Antibody variants against yeast bis(5'-adenosyl)-triphosphatase

The target is the HIT domain of bis(5'-adenosyl)-triphosphatase from Saccharomyces cerevisiae.

Target sequence: KPIYFSKFLVTEQVFYKSKYTYALVNLKPIVPGHVLIVPLRTTVLNLSDLTMPESQDYFKTLQLIHRFIKWQYKADSINVAIQDGPEAGQSVPHLHTHIIPRYKINNVGDLIY

Starting antibody Fv, numbered sequentially along each chain: VH: QVQLQQSGPRLVRPSQTLSLTCAISGDSVDSDFTVWSWIRQSPSRGLEWLGRTPVGPLAKNDYAVSVKSRITVNPDTSRNQFTLQLNSVTPEDTALYYCARISFLNEFIAFDYWGQGTLVTVSS VL: QSALTQPASVSGSPGQSITISCTGTSSDIGRHDYVSWYQQHPDKAPKVLLYDVSKRASGVSSRFSGSKSGNTASLTISGLQAEDQADYHCSSAAGDDAEVFGGGTKLTVL

Predicted starting complex, target first:
């Protein structure tokens, strides 16, 4: 039952798990509600590494979490971002999608990722 | 078919704790992206949201500011129910209490299923 | 006091249209489209009519419609029928509380 983000044990940070995907809370969020969507298979490094079943589940999970975070954190908009590979800024070698709440006022996170 | 069945005392003395239970059928209290709330109704204040089950590490603003210091809402997965504990009640807590559900797995974000209501009188 | 302001009562005759207002602030109704409306008959729990300002819950007649402008949401009931006689409550996501409700509006069908 342990869940890994690359080599890091993150079971205690996970708040949703589907068949192929999980969502976790960042320990160092840019803003409240900054969460990650990650495939369970730790060898998925890039978006193109997902199988078709994994891709369908990943995007379904992304849509659900997007809607929930927007509602929970009363966001005006959501940044959805993948840094796909180390040259794009991927610091953990495991595919992950950032969900970041954004606001019309006090939009702190624009410069961080 | 989701049904919410409430139980609990109808009379509570001032300064005591009001405890109510909402039993769930047709769904699980630990269903993903589902929050279970307590809402009360009085002639003077209408409907008043009190609080909801926490969403794990995403817990935020789970209790109404007006009762935050006195309220606890807890899920019980073994009995498939959730509870309201409201401490230190006064006669102003006299109301018809409802439990209700919001599920993000459905298309709409609103209280789609409600319990039958429990009228609680706080009086000596 | 309730966080959202509704008229205490409204009345109409069968076949007419009526509108119930729900006024909040820039922190709730004016900030989001997470606005819902509930119908409550005597001695019954509320039942959802509309969500997301204007979307009808399953099984709700197209006679019920919703809109909002600025800090005010509106529920309109067209072709008024005797069975529409009930209390109507609005709700919104809010800044400090997860949800806030209006004080309720009693609709009388004459």
């Amino acid at each position: 039952k342990p869940i890994y983000f690359s080599k890091f044990l993150v079971t205690e940070q996970v708040f949703y798990k589907s068949k192929y995907t999980y969502a976790l809370v960042n320990l160092k969020p840019i803003v409240p509600g900054h969460v990650l969507i990650v495939p369970l298979r730790t060898t998925v490094l890039n978006l193109s590494d997902l199988t078709m079943p994994e891709s369908q589940d990943y995007f379904k999970t992304l849509q659900l979490i997007h809607r929930f975070i927007k509602w929970q954190y009363k966001a005006d908009s959501i940044n959805v971002a993948i840094q796909d590979g180390p040259e794009a800024g991927q610091s953990v070698p495991h595919l992950h999608t950032h969900i970041i709440p954004r606001y019309k006022i006090n939009n702190v996170g624009d410069l961080i990722y | 078919q989701v049904q919410l069945q409430q139980s609990g005392p109808r009379l509570v003395r001032p300064s005591q704790t009001l405890s109510l239970t909402c039993a769930i059928s047709g769904d699980s209290v630990d269903s993903d992206f589902t929050v279970w709330s307590w809402i009360r109704q009085s002639p003077s204040r209408g409907l008043e949201w009190l609080g909801r089950t926490p969403v794990g590490p995403l817990a935020k603003n789970d209790y109404a500011v007006s009762v935050k210091s006195r309220i606890t809402v807890n899920p019980d997965t073994s009995r498939n129910q959730f509870t309201l504990q409201l401490n230190s009640v006064t006669p102003e807590d006299t109301a018809l209490y409802y439990c209700a559900r919001i599920s993000f797995l459905n298309e709409f974000i609103a209280f789609d299923y409600w319990g039958q209501g429990t009228l609680v009188t706080v009086s000596s | 006091q309730s966080a959202l302001t509704q008229p205490a009562s409204v009345s109409g005759s069968p076949g007419q249209s009526i509108t119930i207002s729900c006024t909040g602030t820039s922190s709730d109704i004016g900030r989001h489209d997470y606005v819902s409306w509930y119908q409550q008959h005597p001695d019954k729990a509320p039942k959802v009519l509309l969500y997301d300002v204007s979307k009808r819950a399953s099984g709700v007649s197209s006679r019920f419609s919703g809109s909002k402008s600025g800090n005010t949401a509106s529920l309109t009931i067209s072709g008024l029928q005797a069975e529409d006689q009930a209390d109507y409550h609005c709700s919104s996501a809010a800044g400090d509380d997860a949800e806030v409700f209006g004080g309720g509006t009693k609709l009388t069908v004459l």

All structures and outcomes described here come from computation, not measurement.

1. The edit of heavy-chain glutamate 107 to isoleucine is predicted to be affinity-reducing. In CDR-H3, the glutamate only grazes target Arg67, whereas isoleucine rests against it. However, Arg67 loses its hydrogen bond to the backbone of heavy-chain Phe104 and, while pairing with light-chain Asp52, comes near the like charge of light-chain Lys55. These costs may outweigh the gains, and the start remains the working design.

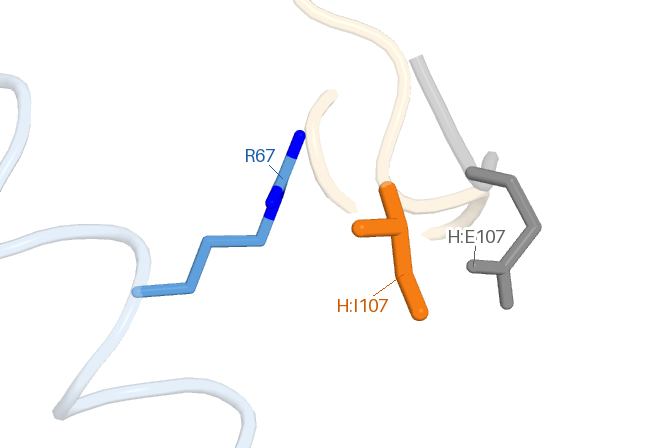
Heavy-chain glutamate 107 (gray) to isoleucine (orange), with target Arg67 in blue. Only one of the repeated predictions is pictured each time, with dashes for its possible hydrogen bonds; the text goes by what most predictions agree on, which may be fewer bonds.

2. Predicted binding by the heavy-chain phenylalanine 33 to leucine candidate far surpasses that of the working design. Both CDR-H1 side chains meet the same hydrophobic patch of target Phe15, Tyr16, Leu64, Ile65 and Phe68, so contacts alone do not explain the gain. The smaller leucine may fit more easily between strand and helix. It is carried forward.

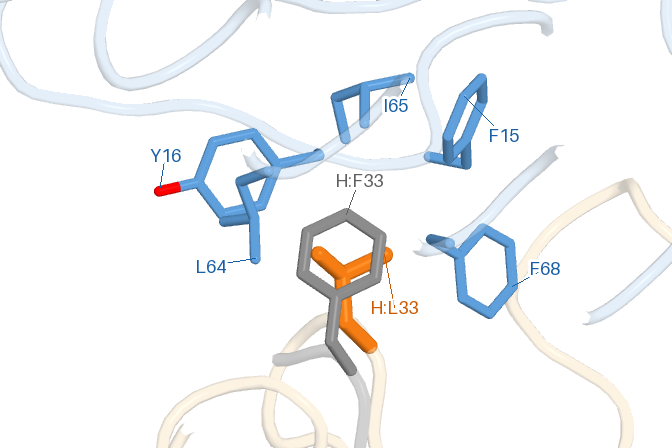
Heavy-chain phenylalanine 33 to leucine, with target Phe15, Tyr16, Leu64, Ile65 and Phe68.

3. Within CDR-L1, changing light-chain arginine 31 to methionine decreases predicted affinity. Arginine forms a salt bridge with target Asp76 and a hydrogen bond to the backbone of target Lys74. Neutral methionine keeps neither and only brushes Asp76, which probably explains the decline. Arginine stays.

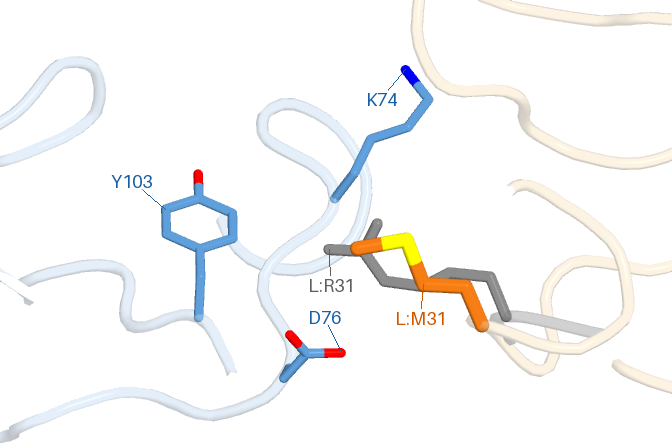
Light-chain arginine 31 to methionine, with target Lys74 and Asp76.

4. This candidate combines heavy-chain phenylalanine 104 to tyrosine, heavy-chain glutamate 107 to valine and light-chain alanine 94 to glutamate, and its modelled binding is far weaker than the working design's. Tyrosine keeps contact with target Phe68 and Trp71, and valine engages target Arg67, but the CDR-L3 glutamate loses alanine's backbone hydrogen bond to target Lys74. That loss or a poorly accommodated hydroxyl could contribute, though no edit is isolated.

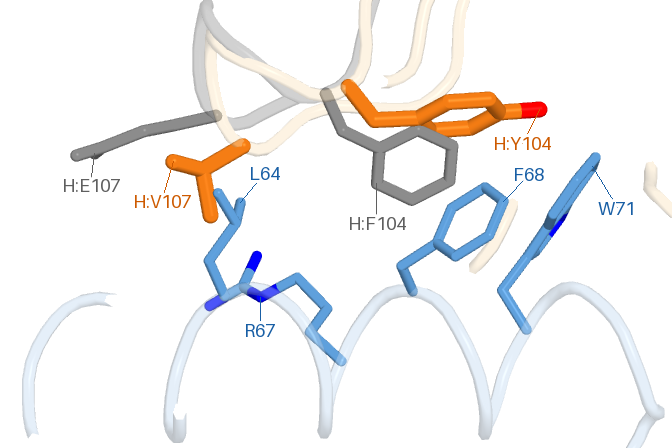
Heavy-chain phenylalanine 104 to tyrosine and glutamate 107 to valine, with target Arg67, Phe68 and Trp71.

5. With heavy-chain phenylalanine 104 changed to leucine, the complex is predicted to hold about as before. Leucine lies against target Phe68 and Trp71 just as phenylalanine does, suggesting that this CDR-H3 position can work without an aromatic ring. Phenylalanine is retained.

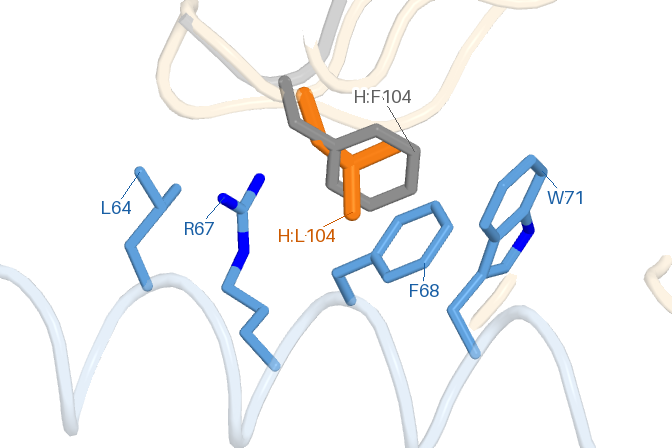
Heavy-chain phenylalanine 104 to leucine, with target Phe68 and Trp71.

6. Together, heavy-chain leucine 58 to tryptophan and phenylalanine 104 to valine are computed to be affinity-reducing. In CDR-H2, leucine touches target Phe15, Val25 and Phe68, whereas tryptophan keeps only Val25 and reaches target Pro29, Pro32 and Gly33. Valine preserves contact with target Phe68 and Trp71. The bulky indole may displace CDR-H2, but either edit could be responsible.

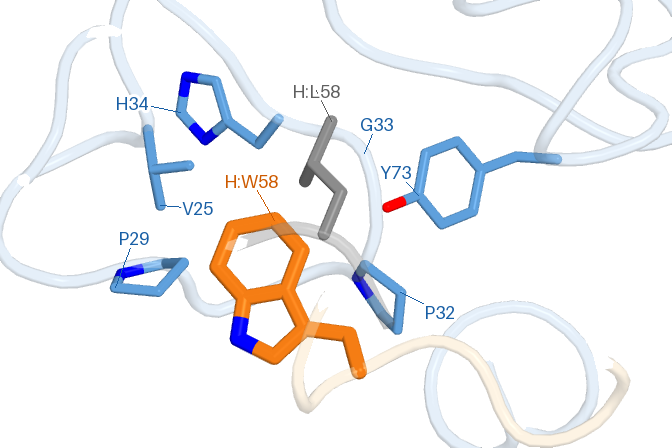
Heavy-chain leucine 58 to tryptophan, with the old binder laid onto the new pose, beside target Val25, Pro29, Pro32 and Gly33.

7. Modelled binding by the heavy-chain proline 57 to methionine candidate exceeds that of the working design. This CDR-H2 residue still meets target Gln13 and Val25 but gives up Phe15, while heavy-chain Asp32 gains a hydrogen bond to the backbone of target Lys17. The benefit may therefore be indirect, through a small adjustment of the loops. Methionine is carried forward.

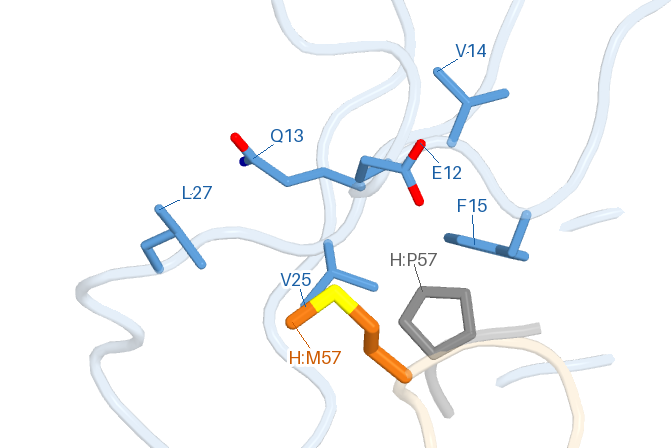
Heavy-chain proline 57 to methionine, with target Gln13, Phe15 and Val25.

8. Changing heavy-chain methionine 57 to proline and light-chain glycine 95 to threonine slightly decreases predicted affinity. Proline recovers target Phe15, but the bond from heavy-chain Asp32 to target Lys17 disappears. Neither glycine nor threonine in CDR-L3 makes a lasting target contact. The decline is consistent with undoing the previous edit, although threonine may also matter.

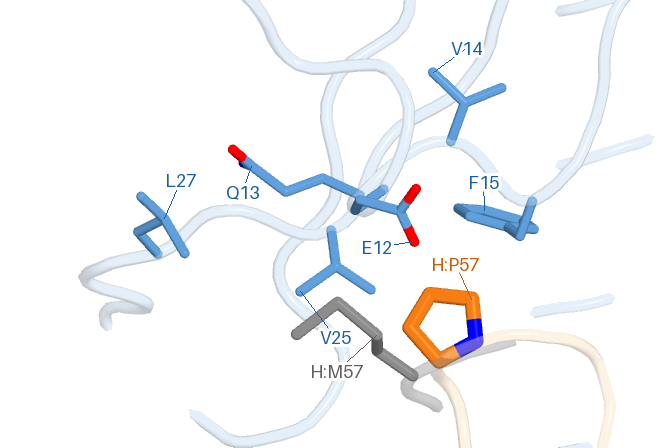
Heavy-chain methionine 57 to proline, with target Gln13, Phe15 and Val25.

9. Here heavy-chain methionine 57 to proline is paired with light-chain glutamate 99 to tyrosine, and expected binding is on par with the working design's. Proline adds target Val14 and Phe15, and the CDR-L3 tyrosine leans on target Trp71, which glutamate scarcely reaches. This packing may offset hydrogen bonds lost to target Lys17 and Gln72. Neither edit is kept.

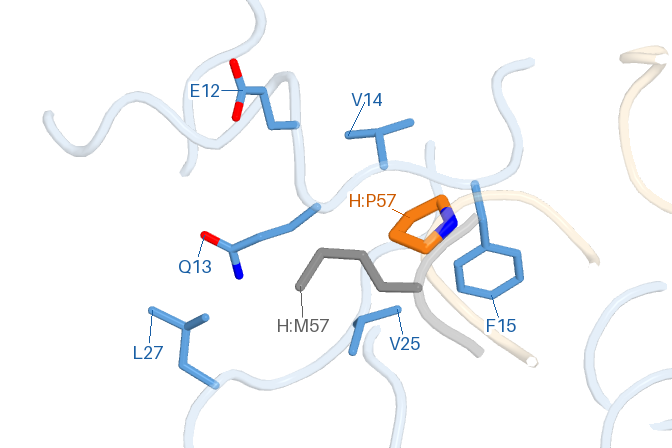
Heavy-chain methionine 57 to proline, with target Gln13, Val14, Phe15 and Val25.

10. After the edit of heavy-chain lysine 60 to leucine, the complex keeps roughly its predicted strength. Both CDR-H2 residues sit against target Tyr73, so the contact probably relies on lysine's hydrocarbon stem more than its charge. New hydrogen bonds between the CDR-H3 backbone and target Arg67 bring no evident advantage, and lysine stays.

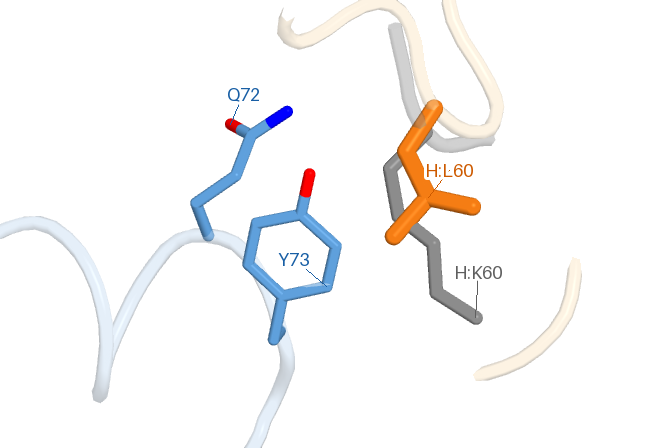
Heavy-chain lysine 60 to leucine, with target Gln72 and Tyr73.

11. The heavy-chain edits aspartate 32 to serine, methionine 57 to proline and asparagine 106 to threonine are jointly predicted to be affinity-neutral. Serine loosens contact with target Tyr16 and loses the bond to Lys17, proline trades target Gln13 for Phe15, and threonine skims target Arg67. New CDR-L3 backbone hydrogen bonds to target Lys74 may compensate. The working design is unchanged.

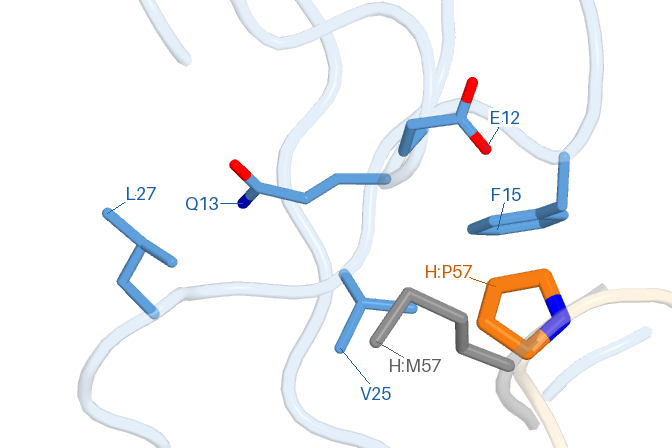
Heavy-chain methionine 57 to proline, with target Gln13, Phe15 and Val25.

12. With heavy-chain aspartate 32 to methionine, leucine 33 to tryptophan and phenylalanine 104 to methionine, computed binding trails the working design's by a wide margin. Heavy-chain Met32 exchanges target Tyr16 and Lys17 for Phe15, which the new tryptophan fails to reach, while heavy-chain Met104 retains target Phe68 and Trp71. Crowding by tryptophan would fit the earlier preference for leucine over phenylalanine, but the effects cannot be separated.

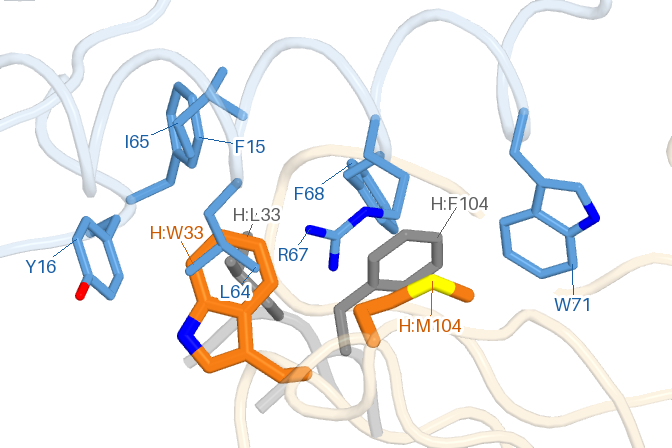
Heavy-chain leucine 33 to tryptophan and phenylalanine 104 to methionine, with target Phe15, Tyr16, Phe68 and Trp71.

13. Changing heavy-chain phenylalanine 108 to proline and light-chain histidine 32 to tyrosine slightly increases predicted affinity. The CDR-H3 position has no persistent target contact before or after. In CDR-L1, tyrosine settles against target Lys74, which histidine does not hold in the working design. A ring along the lysine stem could help, as could proline stiffening its loop. Both are carried forward.

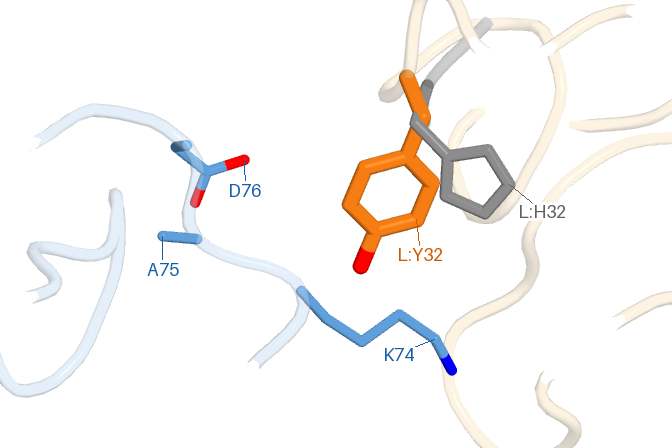
Light-chain histidine 32 to tyrosine, with target Lys74, Ala75 and Asp76.

14. This candidate carries heavy-chain phenylalanine 104 to methionine with light-chain tyrosine 34 to glutamine and glutamate 99 to isoleucine, and its modelled binding is weaker than the working design's. Methionine keeps phenylalanine's partners, and isoleucine makes no stable contact. The CDR-L1 glutamine still touches target Trp71 and bonds to its backbone, but loses target Arg67. Removing the tyrosine ring is one plausible cost.

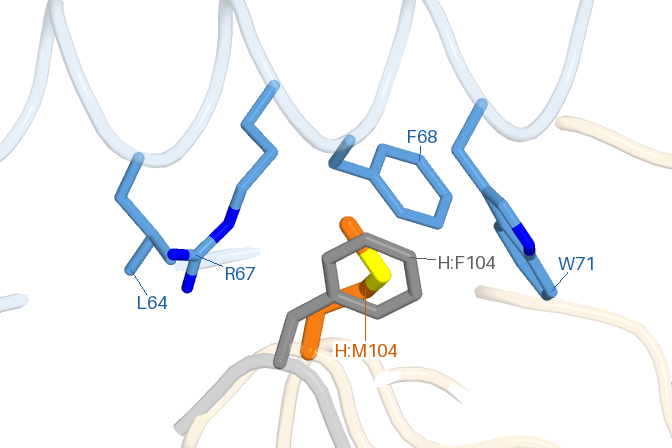
Heavy-chain phenylalanine 104 to methionine, with target Arg67, Phe68 and Trp71.

15. With heavy-chain methionine 57 to proline as the sole edit, the predicted strength of the complex is about unchanged. Methionine now touches only target Val25, and proline adds target Phe15. Methionine stays, although its earlier advantage appears to depend on the surrounding design.

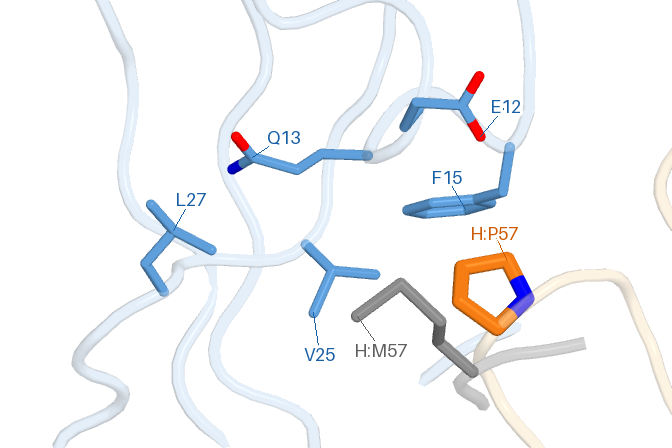
Heavy-chain methionine 57 to proline, with target Phe15 and Val25.

16. Heavy-chain proline 54 to leucine is computed to be affinity-neutral. Leucine reaches target Phe68 and Gln72 from a previously unengaged CDR-H2 position, but heavy-chain Val55 loses Phe68 and heavy-chain Leu58 loses its backbone bond to Gln72. The loop seems merely to redistribute its contacts, and proline is retained.

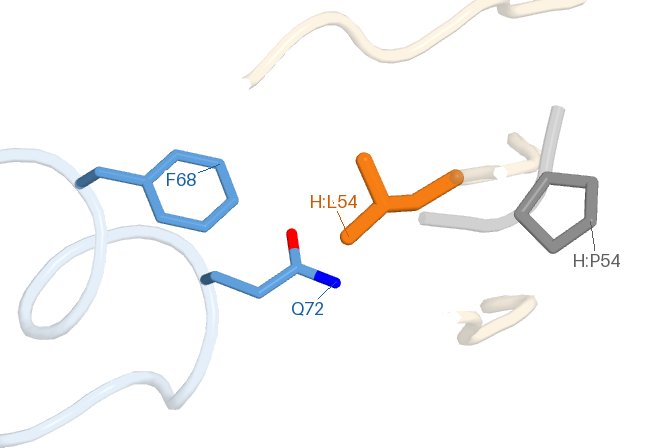
Heavy-chain proline 54 to leucine, with target Phe68 and Gln72.

17. With heavy-chain methionine 57 to proline, heavy-chain isoleucine 109 to serine and light-chain alanine 93 to leucine, predicted binding surpasses that of the working design. Proline adds target Gln13, Val14 and Phe15, and the CDR-H3 serine replaces packing against target Arg67 with a hydrogen bond. In CDR-L3, leucine spans target Trp71 and Lys74, where alanine makes no lasting contact. Since proline alone is neutral, the gain probably involves one or both of the other edits. All three are kept.

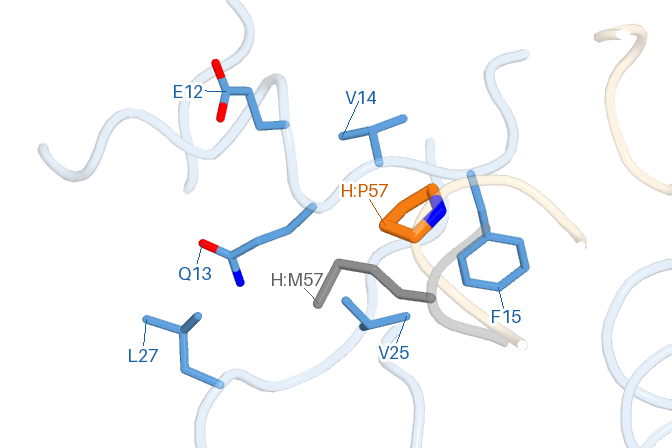
Heavy-chain methionine 57 to proline, with target Gln13, Val14, Phe15 and Val25.

This last candidate is the best overall, with a confidently modelled interface and predicted binding far stronger than at the start. It differs from the start at heavy-chain Leu33, Pro108 and Ser109 and light-chain Tyr32 and Leu93.

Final sequence: VH: QVQLQQSGPRLVRPSQTLSLTCAISGDSVDSDLTVWSWIRQSPSRGLEWLGRTPVGPLAKNDYAVSVKSRITVNPDTSRNQFTLQLNSVTPEDTALYYCARISFLNEPSAFDYWGQGTLVTVSS VL: QSALTQPASVSGSPGQSITISCTGTSSDIGRYDYVSWYQQHPDKAPKVLLYDVSKRASGVSSRFSGSKSGNTASLTISGLQAEDQADYHCSSLAGDDAEVFGGGTKLTVL

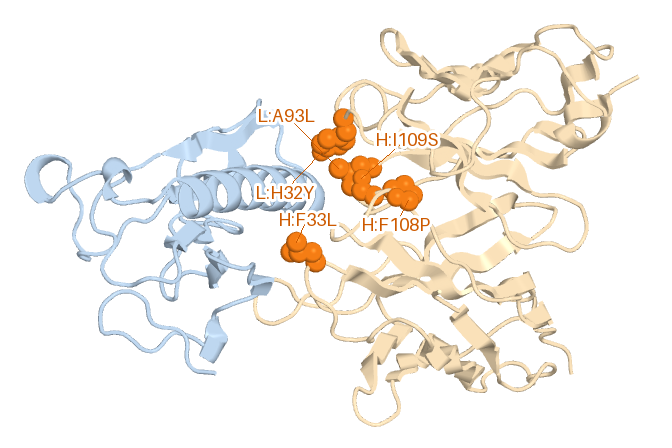
The final complex, with the target pale blue, the binder pale orange and side chains that differ from the start as orange spheres.

The predictions favor moderately sized hydrophobic residues against the target surface formed by Phe15, Tyr16, Val25, Leu64, Ile65 and Phe68. Heavy-chain Leu33 is the clearest case, supported by heavy-chain Leu58 and proline or methionine at 57. Target Phe68 and Trp71 accept phenylalanine or leucine at heavy-chain 104, with light-chain Tyr34 also covering Trp71.

At the polar edge, they favor light-chain Arg31 opposite target Asp76. Less certainly, because the evidence comes from combined edits, they favor light-chain Tyr32, Leu93 and CDR-L3 backbone hydrogen bonds around target Lys74, and heavy-chain Ser109 beside target Arg67. They argue against removing the Asp76 salt bridge or replacing heavy-chain Glu107 with a branched hydrophobic residue. Tryptophan at heavy-chain 33 or 58 also looks unfavorable, though each appears only alongside other edits.